Researcher: A phenylalanine in one loop of the target sits at the centre of a cluster of binder side chains. The target is bacterial heterodisulfide reductase subunit B, and the design is a 63-residue minibinder.

Target sequence: MRFAYYPGCLLHSPGNDYDLSFRYVAKALGIELIEVKDWTCCGAFSASATSRLLSTALPVLNLSHAEQEGFDKLVTPCPDCLSRFKAANMEWAKDPGLREKIDQVSDSKYRGTVRVYHPLEVFLEMGLEKIREKVRRKLSGLKVASYYGCLLTRPPEVCQFDPVEDPQSMDSIILLLGGQPASWSFKTECCGNMMTFTRSDVVMKLSNDILHGAKEAGANAIATACPLCQANLDGRQSQIEEARRIRYRIPVLYITQWMGLAFGASPKELGLQKLITSPQEVLGSVGLM

Starting binder: NIEEFDKFFKKIFEIEMEAQFKLLKKLKPKLSPDEIEEILESLKKLAKKPGQEELFEKLKKKL

In silico complex, binder last:
């Protein structure tokens, strides 16, 4: 399987552990990732306030580059970028006037042939049983709460990927890795995502609700697929613990980091040194560190 | 690291605003003055902080 790879701005600097772990597991699974040449910003964080023309054109310019390079499939790990690419393909397809304006500013004329994937969608299309074949170290002893966030399944007309209210893709992967998926109701609750750095008071409350939900479900670990969600739950955990006088100490890893551990990768190969909430106690207790 | 994300998230505003203006400059010959002004007003609303307003005005001058 061969994909154009759009890492996005968050995976190049603060989210490079997500990039490292995804590249590791993709290589292990025989999935080829070819980074889009000269990719540019998709406008994910400004899309709600900009014109329909600009919010569609920025993603389509990247899609046209991938198409020109001979790709009909593009993968992007960040749900904010994913949402923009999927929405832009839909808007581009239904509006001839929009297509005409975009063609006038594109180096190559987009033909609309590029399908956009999240890494979870790539794993589902590959077939999840191939993951089982690569497991060298089972996640036995881990009860993992899978946290999808609010953008992977919404809006359902754009993100037709997993059940909107109770997604199962990460849960199924955790099970195949030998872990126990936690049953809990916060899978798709918003952590504050776009407000991460403008309304920290709101993000602290929402992140606490998610962490508390995971703890109440008996989880000793969290899996996530979003760099902002990971940053909020991992990076704010000690501050939340102090403010609320509660102890979580729940490691929050990307699903690709959980996969990489089970595939036999070292913590360094997966960027685990970047975690603020140390995974050492929990992972050490189950022989993964 | 939340501190790394905070520093980079400030930079994301600059990256996205620059990308929007680069694209708007290419589209400008195909848009009416009213359409350009509408787009500029929407982009200005994103620039709520003093440093962001300065960047918006700098990029607008280059348009």
């Amino acid at each position: 399987m061969r994909f154009a790879y759009y890492p996005g701005c968050l995976l190049h600097s603060p989210g490079n552990d997500y990039d490292l772990s995804f590249r590791y597991v993709a290589k292990a699974l025989g999935i080829e990732l070819i980074e889009v040449k000269d990719w540019t910003c998709c406008g994910a964080f400004s899309a709600s306030a900009t014109s329909r023309l600009l919010s569609t054109a920025l993603p389509v310019l990247n899609l046209s580059h991938a198409e020109q390079e001979g790709f009909d499939k593009l993968v992007t790990p960040c749900p904010d970028c994913l949402s923009r690419f999927k929405a832009a393909n839909m808007e581009w397809a239904k509006d001839p006037g929009l297509r005409e304006k975009i063609d006038q500013v594109s180096d190559s004329k987009y033909r609309g042939t590029v399908r956009v994937y999240h890494p979870l969608e790539v794993f589902l299309e590959m077939g999840l049983e191939k993951i089982r074949e690569k497991v060298r170290r089972k996640l036995s002893g881990l009860k993992v709460a899978s946290y999808y966030g609010c953008l992977l399944t919404r809006p359902p007309e754009v993100c037709q990927f997993d059940p909107v209210e109770d997604p199962q893709s990460m849960d199924s992967i955790i099970l195949l890795l030998g872990g126990q998926p936690a049953s809990w109701s916060f899978k798709t609750e918003c952590c504050g995502n776009m407000m991460t750095f403008t309304r920290s008071d709101v993000v602290m409350k929402l992140s606490n609700d998610i962490l508390h939900g995971a703890k109440e479900a008996g989880a000793n670990a969290i899996a996530t697929a979003c760099p902002l969600c990971q940053a909020n739950l991992d990076g704010r955990q000690s501050q939340i613990e102090e403010a609320r006088r509660i102890r979580y100490r729940i490691p929050v890893l990307y699903i690709t980091q959980w996969m990489g551990l089970a595939f036999g990768a070292s913590p360094k190969e997966l960027g685990l040194q970047k975690l603020i909430t140390s995974p050492q106690e929990v992972l050490g207790s189950v022989g993964l560190m | 690291n939340i501190e790394e994300f905070d520093k980079f998230f400030k930079k994301i505003f600059e990256i996205e605003m620059e990308a929007q203006f680069k694209l708007l400059k290419k589209l400008k010959p195909k848009l009416s003055p009213d359409e350009i002004e509408e787009i500029l007003e929407s982009l200005k609303k994103l620039a709520k902080k003093p440093g962001q307003e300065e960047l918006f005005e700098k990029l607008k001058k280059k348009l």

How do they fit together?

Modeller: All structures and outcomes here are computed predictions, untested by experiment. That phenylalanine is the target's F197, which meets the beginning of the binder's first helix. The helix continues past the target's C41 to S46 loop and reaches a hydrophobic patch around L54 and V105, with the second binder helix alongside. Each variant is compared with the baseline, the best design so far.

Researcher: Is the F5Y/L23F/I39L variant a stronger binder?

Modeller: No, it is predicted to be weaker, so the baseline stays. In the starting design, binder F5 nestles among the target's L10, P14, F197, P227, L228 and A231. Binder L23 lies against target L54, A57, L58 and V105, and binder I39 also touches L54. The variant has no reliable placement on the target. An added hydroxyl or a bulkier ring could crowd these sites, but no single mutation can be blamed.

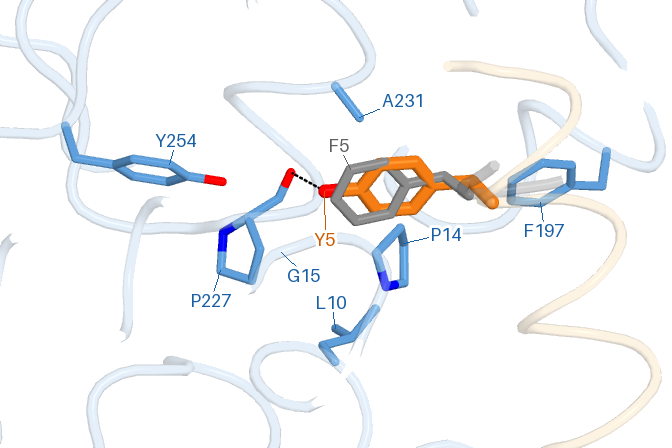
F5Y beside target L10, P14, F197 and A231, with the old side chain gray, the new one orange and target residues blue. The close-ups each come from a single predicted structure, whose polar contacts are dashed; only those that persist from model to model count as bonds in the text.

Researcher: How does F5V look for binding?

Modeller: Poor; predicted binding deteriorates, and F5 stays. Valine gives up the ring's contacts and touches only target G235. Binder F8 picks up target L228 and A231, while binder I2 shifts from F197, A231 and G235 to Q239. A short, branched side chain probably cannot fill the hollow, even with its neighbours rearranging.

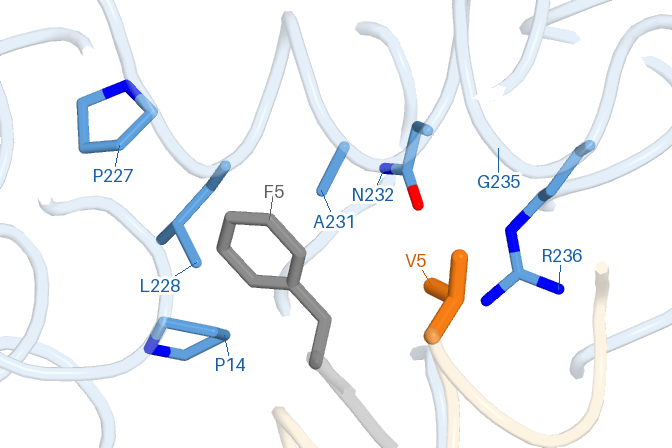
F5V with target P14, L228, A231 and G235.

Researcher: Does L27F make this a better or a worse binder?

Modeller: A better one in the prediction, and it becomes the baseline. Leucine, late in the first helix, touches target L53 and V105. Phenylalanine keeps both and adds L54, A57, K101 and I102, while binder L23 trades target V105 for L61. This greasy patch apparently has room that the leucine leaves unfilled.

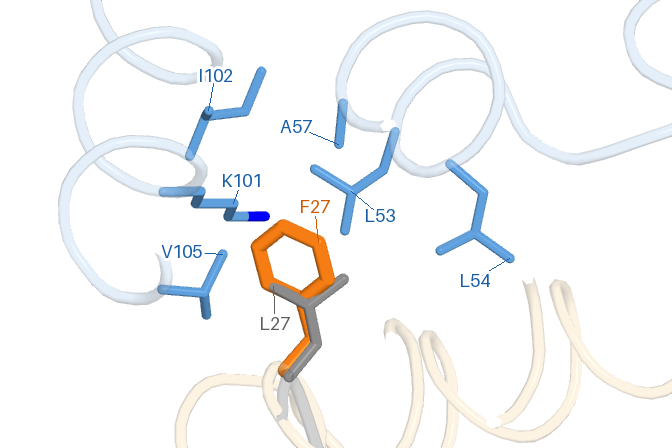
L27F with target L53, L54, A57, K101, I102 and V105.

Researcher: Is the F8M variant a stronger binder?

Modeller: No, it is modelled as weaker and is dropped. Binder F8 rests on target C9, L10 and P14, whereas methionine reaches only S13 and P14. Nearby, binder F5 loses target P14 and L228 while gaining R236, and binder N1 leaves target I276. The rigid ring may help seat this whole end of the helix.

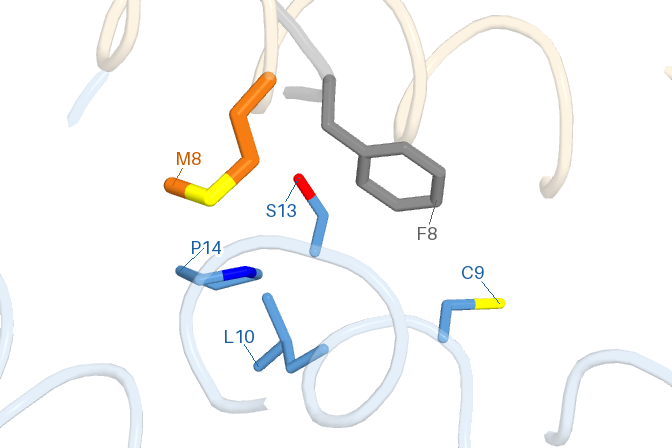
F8M with target C9, L10, S13 and P14.

Researcher: How does A19Y/K30N/E35Q look for binding?

Modeller: Very poor; predicted binding falls sharply, and none of it is kept. In the baseline, binder A19 just grazes target L58, binder K30 lies against target Q104, and binder E35 forms a salt bridge with target K101. The variant's position is too uncertain to read contacts from. Tyrosine may be too large for the alanine's space, though the accompanying mutations make that a guess.

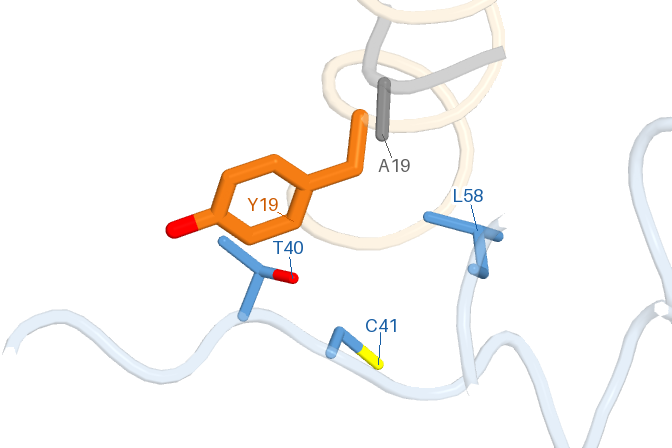
A19Y with target T40, C41 and L58.

Researcher: Does K30H make the binder better or worse?

Modeller: Better, as computed, so H30 joins F27 in the baseline. At the end of the first helix, lysine merely leans on target Q104. Histidine keeps that contact and adds a hydrogen bond to it, and binder L46 gains target T50. A compact ring that can donate or accept a hydrogen bond plausibly suits glutamine better than a flexible, charged chain does.

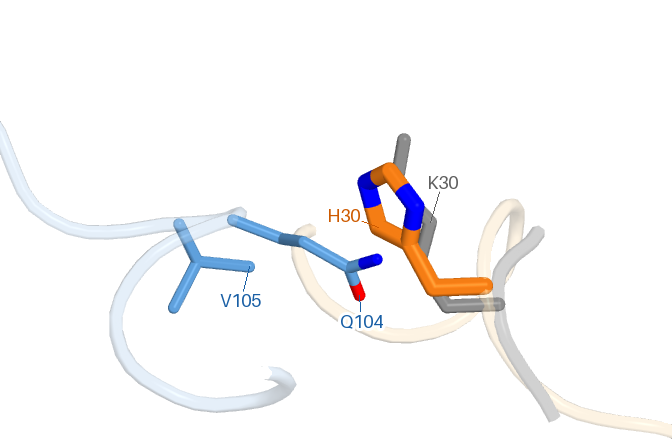
K30H with target Q104 and V105.

Researcher: On this baseline, is the F8M variant a stronger binder?

Modeller: No, it is again predicted to be weaker, and F8 stays. Of the ring's target partners, C9, L10 and P14, methionine retains only P14. Binder L46 gains target A49, but binder I2 loses F197, binder L43 loses T50, and the salt bridge from binder E4 to target K274 breaks. Both backgrounds suggest that hydrophobicity alone is not enough here, and that shape matters.

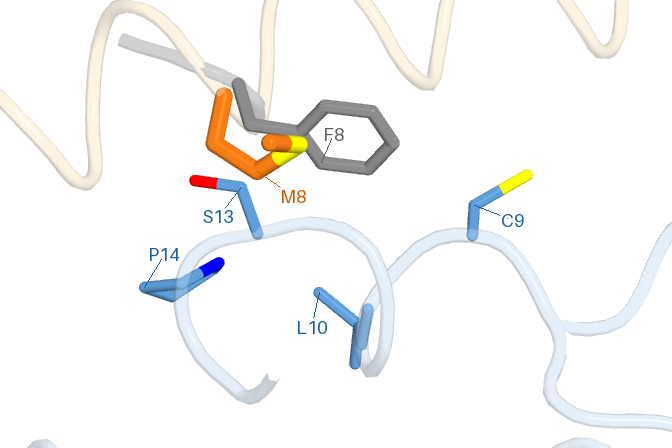
F8M alongside target C9, L10, S13 and P14.

Researcher: How does F13M/I15E/P50Y look for binding?

Modeller: Promising; predicted binding improves, and all three enter the baseline. Binder F13 and P50 have no persistent target contact, whereas M13 reaches target F45, and Y50, in the second helix, lies against target F197. Binder I15 touches target C41, while its replacement glutamate only brushes C9.

Around them, binder D6 gains a salt bridge with target R236, binder K10 meets F197, and binder I12 meets target L10. Binder I2 and F5 lose F197, and the bridge from binder E4 to target K274 goes. New packing on the target's two loop phenylalanines could explain the gain, but the credit belongs to the set.

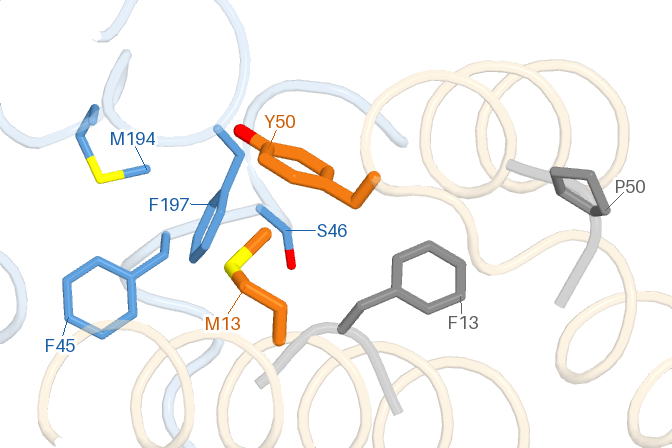
F13M and P50Y with target F45, S46, M194 and F197.

Researcher: Does K49N make this a better or a worse binder?

Modeller: Neither; predicted binding stays comparable, and the baseline keeps K49. This second-helix lysine rests on target T198, which the shorter asparagine scarcely reaches. Neither that contact nor the positive charge seems to contribute much.

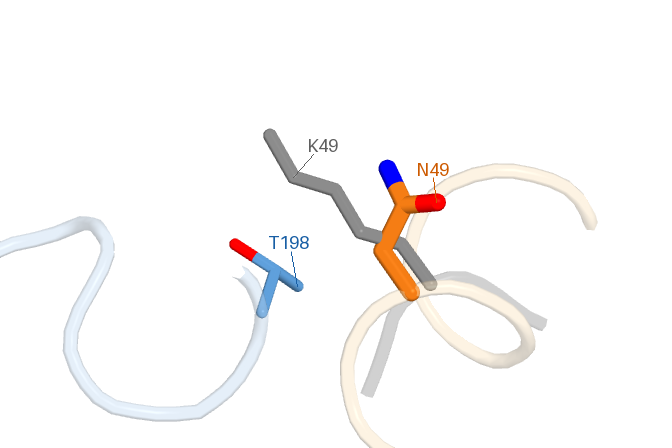
K49N with target T198.

Researcher: Is the L43S variant a stronger binder?

Modeller: No, it is expected to bind about as well, so L43 stays. The binder's leucine sits against target T50, and serine hardly touches it. Binder S42 also loses its hydrogen bond to that threonine's backbone, while binder L46 gains target A49. These second-helix contacts may be minor, or the new one may offset them.

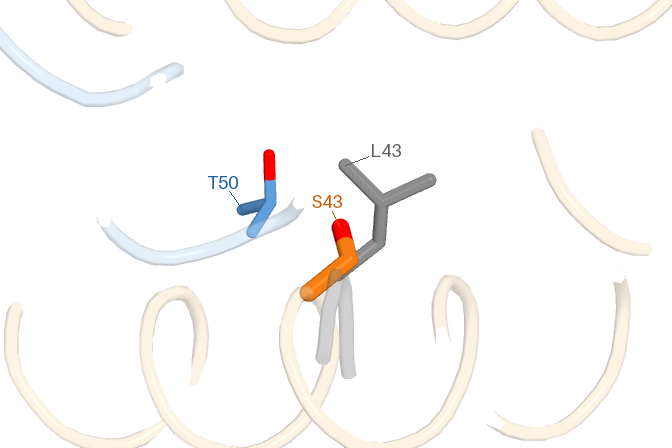
L43S with target T50.

Researcher: How does F5Y/E16L/E35S look for binding?

Modeller: Very poor; modelled binding deteriorates greatly, and the baseline stands. Binder E16 hydrogen-bonds to the backbone of target A44, F45 and S46, and to the S46 side chain. A carboxylate suits a run of backbone amides, but leucine cannot make those bonds and retains only a contact with target C41.

Binder Y5 stays in its hollow, exchanging target L228 for F197 and hydrogen-bonding to the P14 backbone. Binder S35 loses the salt bridge with target K101, and the bridge from binder D6 to target R236 also goes. Losing the E16 network is the likeliest cause, though it is not isolated.

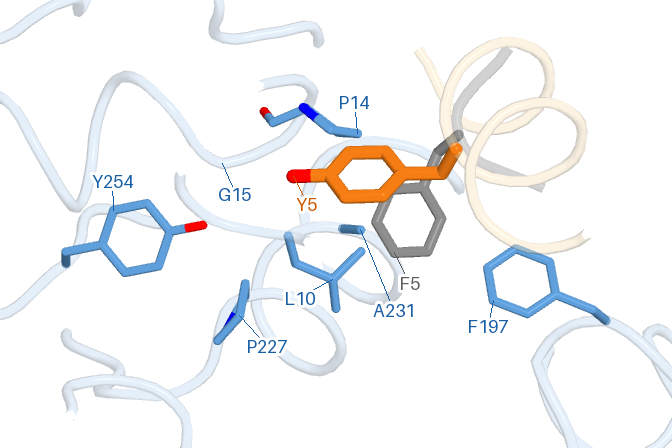
F5Y with target L10, P14, G15, F197 and A231.

Researcher: Does F9E make the binder better or worse?

Modeller: Neither; it is comparable in the prediction, and F9 is retained. The binder's ring lies among target F45, F197 and L228. Glutamate instead touches M194 and T196, hydrogen-bonding to the T196 side chain and the backbone of T196 and F197. Binder M13 loses target F45. The new polar bonds appear to repay the lost packing, so a site that looks hydrophobic can accept a charge when backbone partners are within reach.

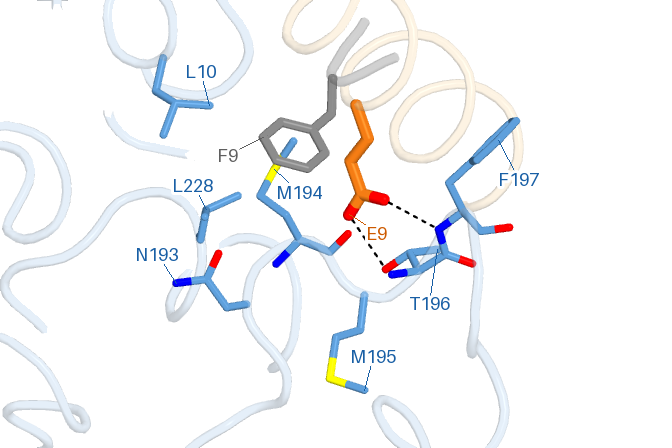
F9E with target M194, T196, F197 and L228.

Researcher: Is the A19R/E35D/I39F variant a stronger binder?

Modeller: No, it is predicted to be far weaker and is discarded. Binder A19 touches target C41, and arginine extends to T40 and L58 too. Binder D35 loses the bridge to target K101, while binder F39 keeps the isoleucine's contact with target S51 and adds L54. Binder K49 and Y50 gain hydrogen bonds as well.

However, binder Q20 loses target A47 and its hydrogen bond to T50, and binder L23 loses target A57. The larger side chains may wedge the middle of the helix away. That would fit the earlier variant containing A19Y, although position 19 never changes alone.

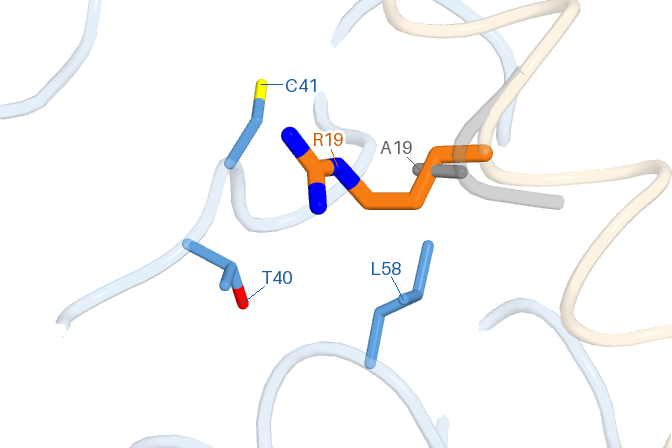
A19R with target T40, C41 and L58.

Researcher: How does E35I look for binding?

Modeller: Unremarkable, with predicted binding about unchanged, so E35 stays. Isoleucine loses the salt bridge to target K101 and makes no lasting contact of its own, and binder F5 loses target P14. The bridge seems dispensable, perhaps because water competes for both charges. The large declines in variants that alter E35 therefore probably arise from their other mutations.

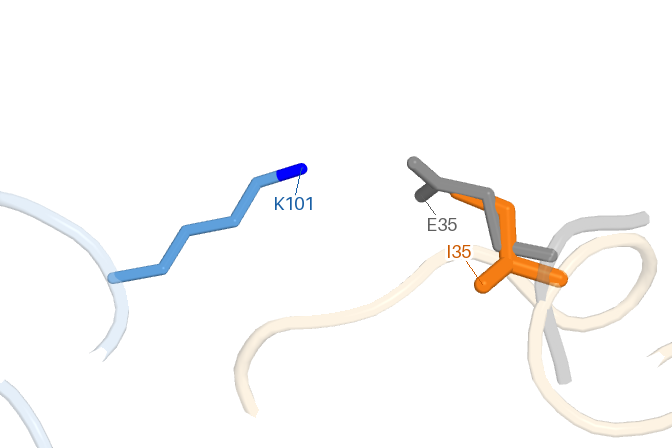
E35I with target K101.

Researcher: Which design comes out best overall?

Modeller: The one carrying F13M/I15E/L27F/K30H/P50Y. It is predicted to bind far better than the start, with a confidently modelled interface.

Final binder: NIEEFDKFFKKIMEEEMEAQFKLLKKFKPHLSPDEIEEILESLKKLAKKYGQEELFEKLKKKL

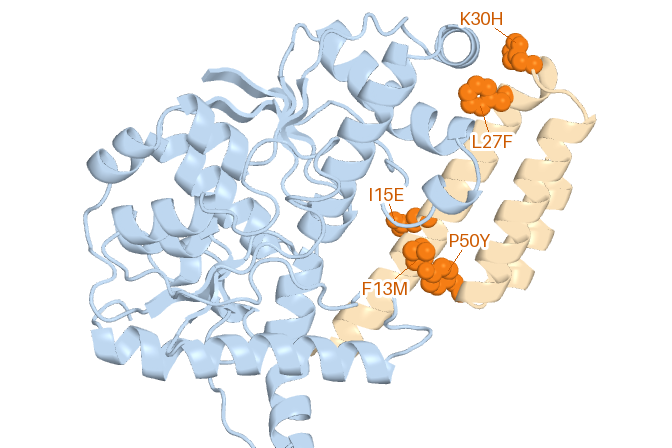
The final complex, with the target pale blue, the binder pale orange and side chains that differ from the start as orange spheres.

Researcher: What does this target want from a binder?

Modeller: The predictions favor a helix anchored by aromatic rings at both ends. Binder F5 and F8 cover the target surface around P14, and F27 fills the patch around target L53, L54 and V105, with H30 hydrogen-bonding to target Q104. Between them, they favor keeping the binder's E16 carboxylate against the target's A44 to S46 backbone. Binder M13 and Y50, on target F45 and F197, are favored as a set with E15.

Binder position 9 accepts phenylalanine or glutamate, and positions 35, 43 and 49 tolerate the single mutations tried. The predictions argue against valine at 5 and methionine at 8. Less certainly, since the mutations come in groups, they discourage bulk at 19 and a nonpolar side chain at 16.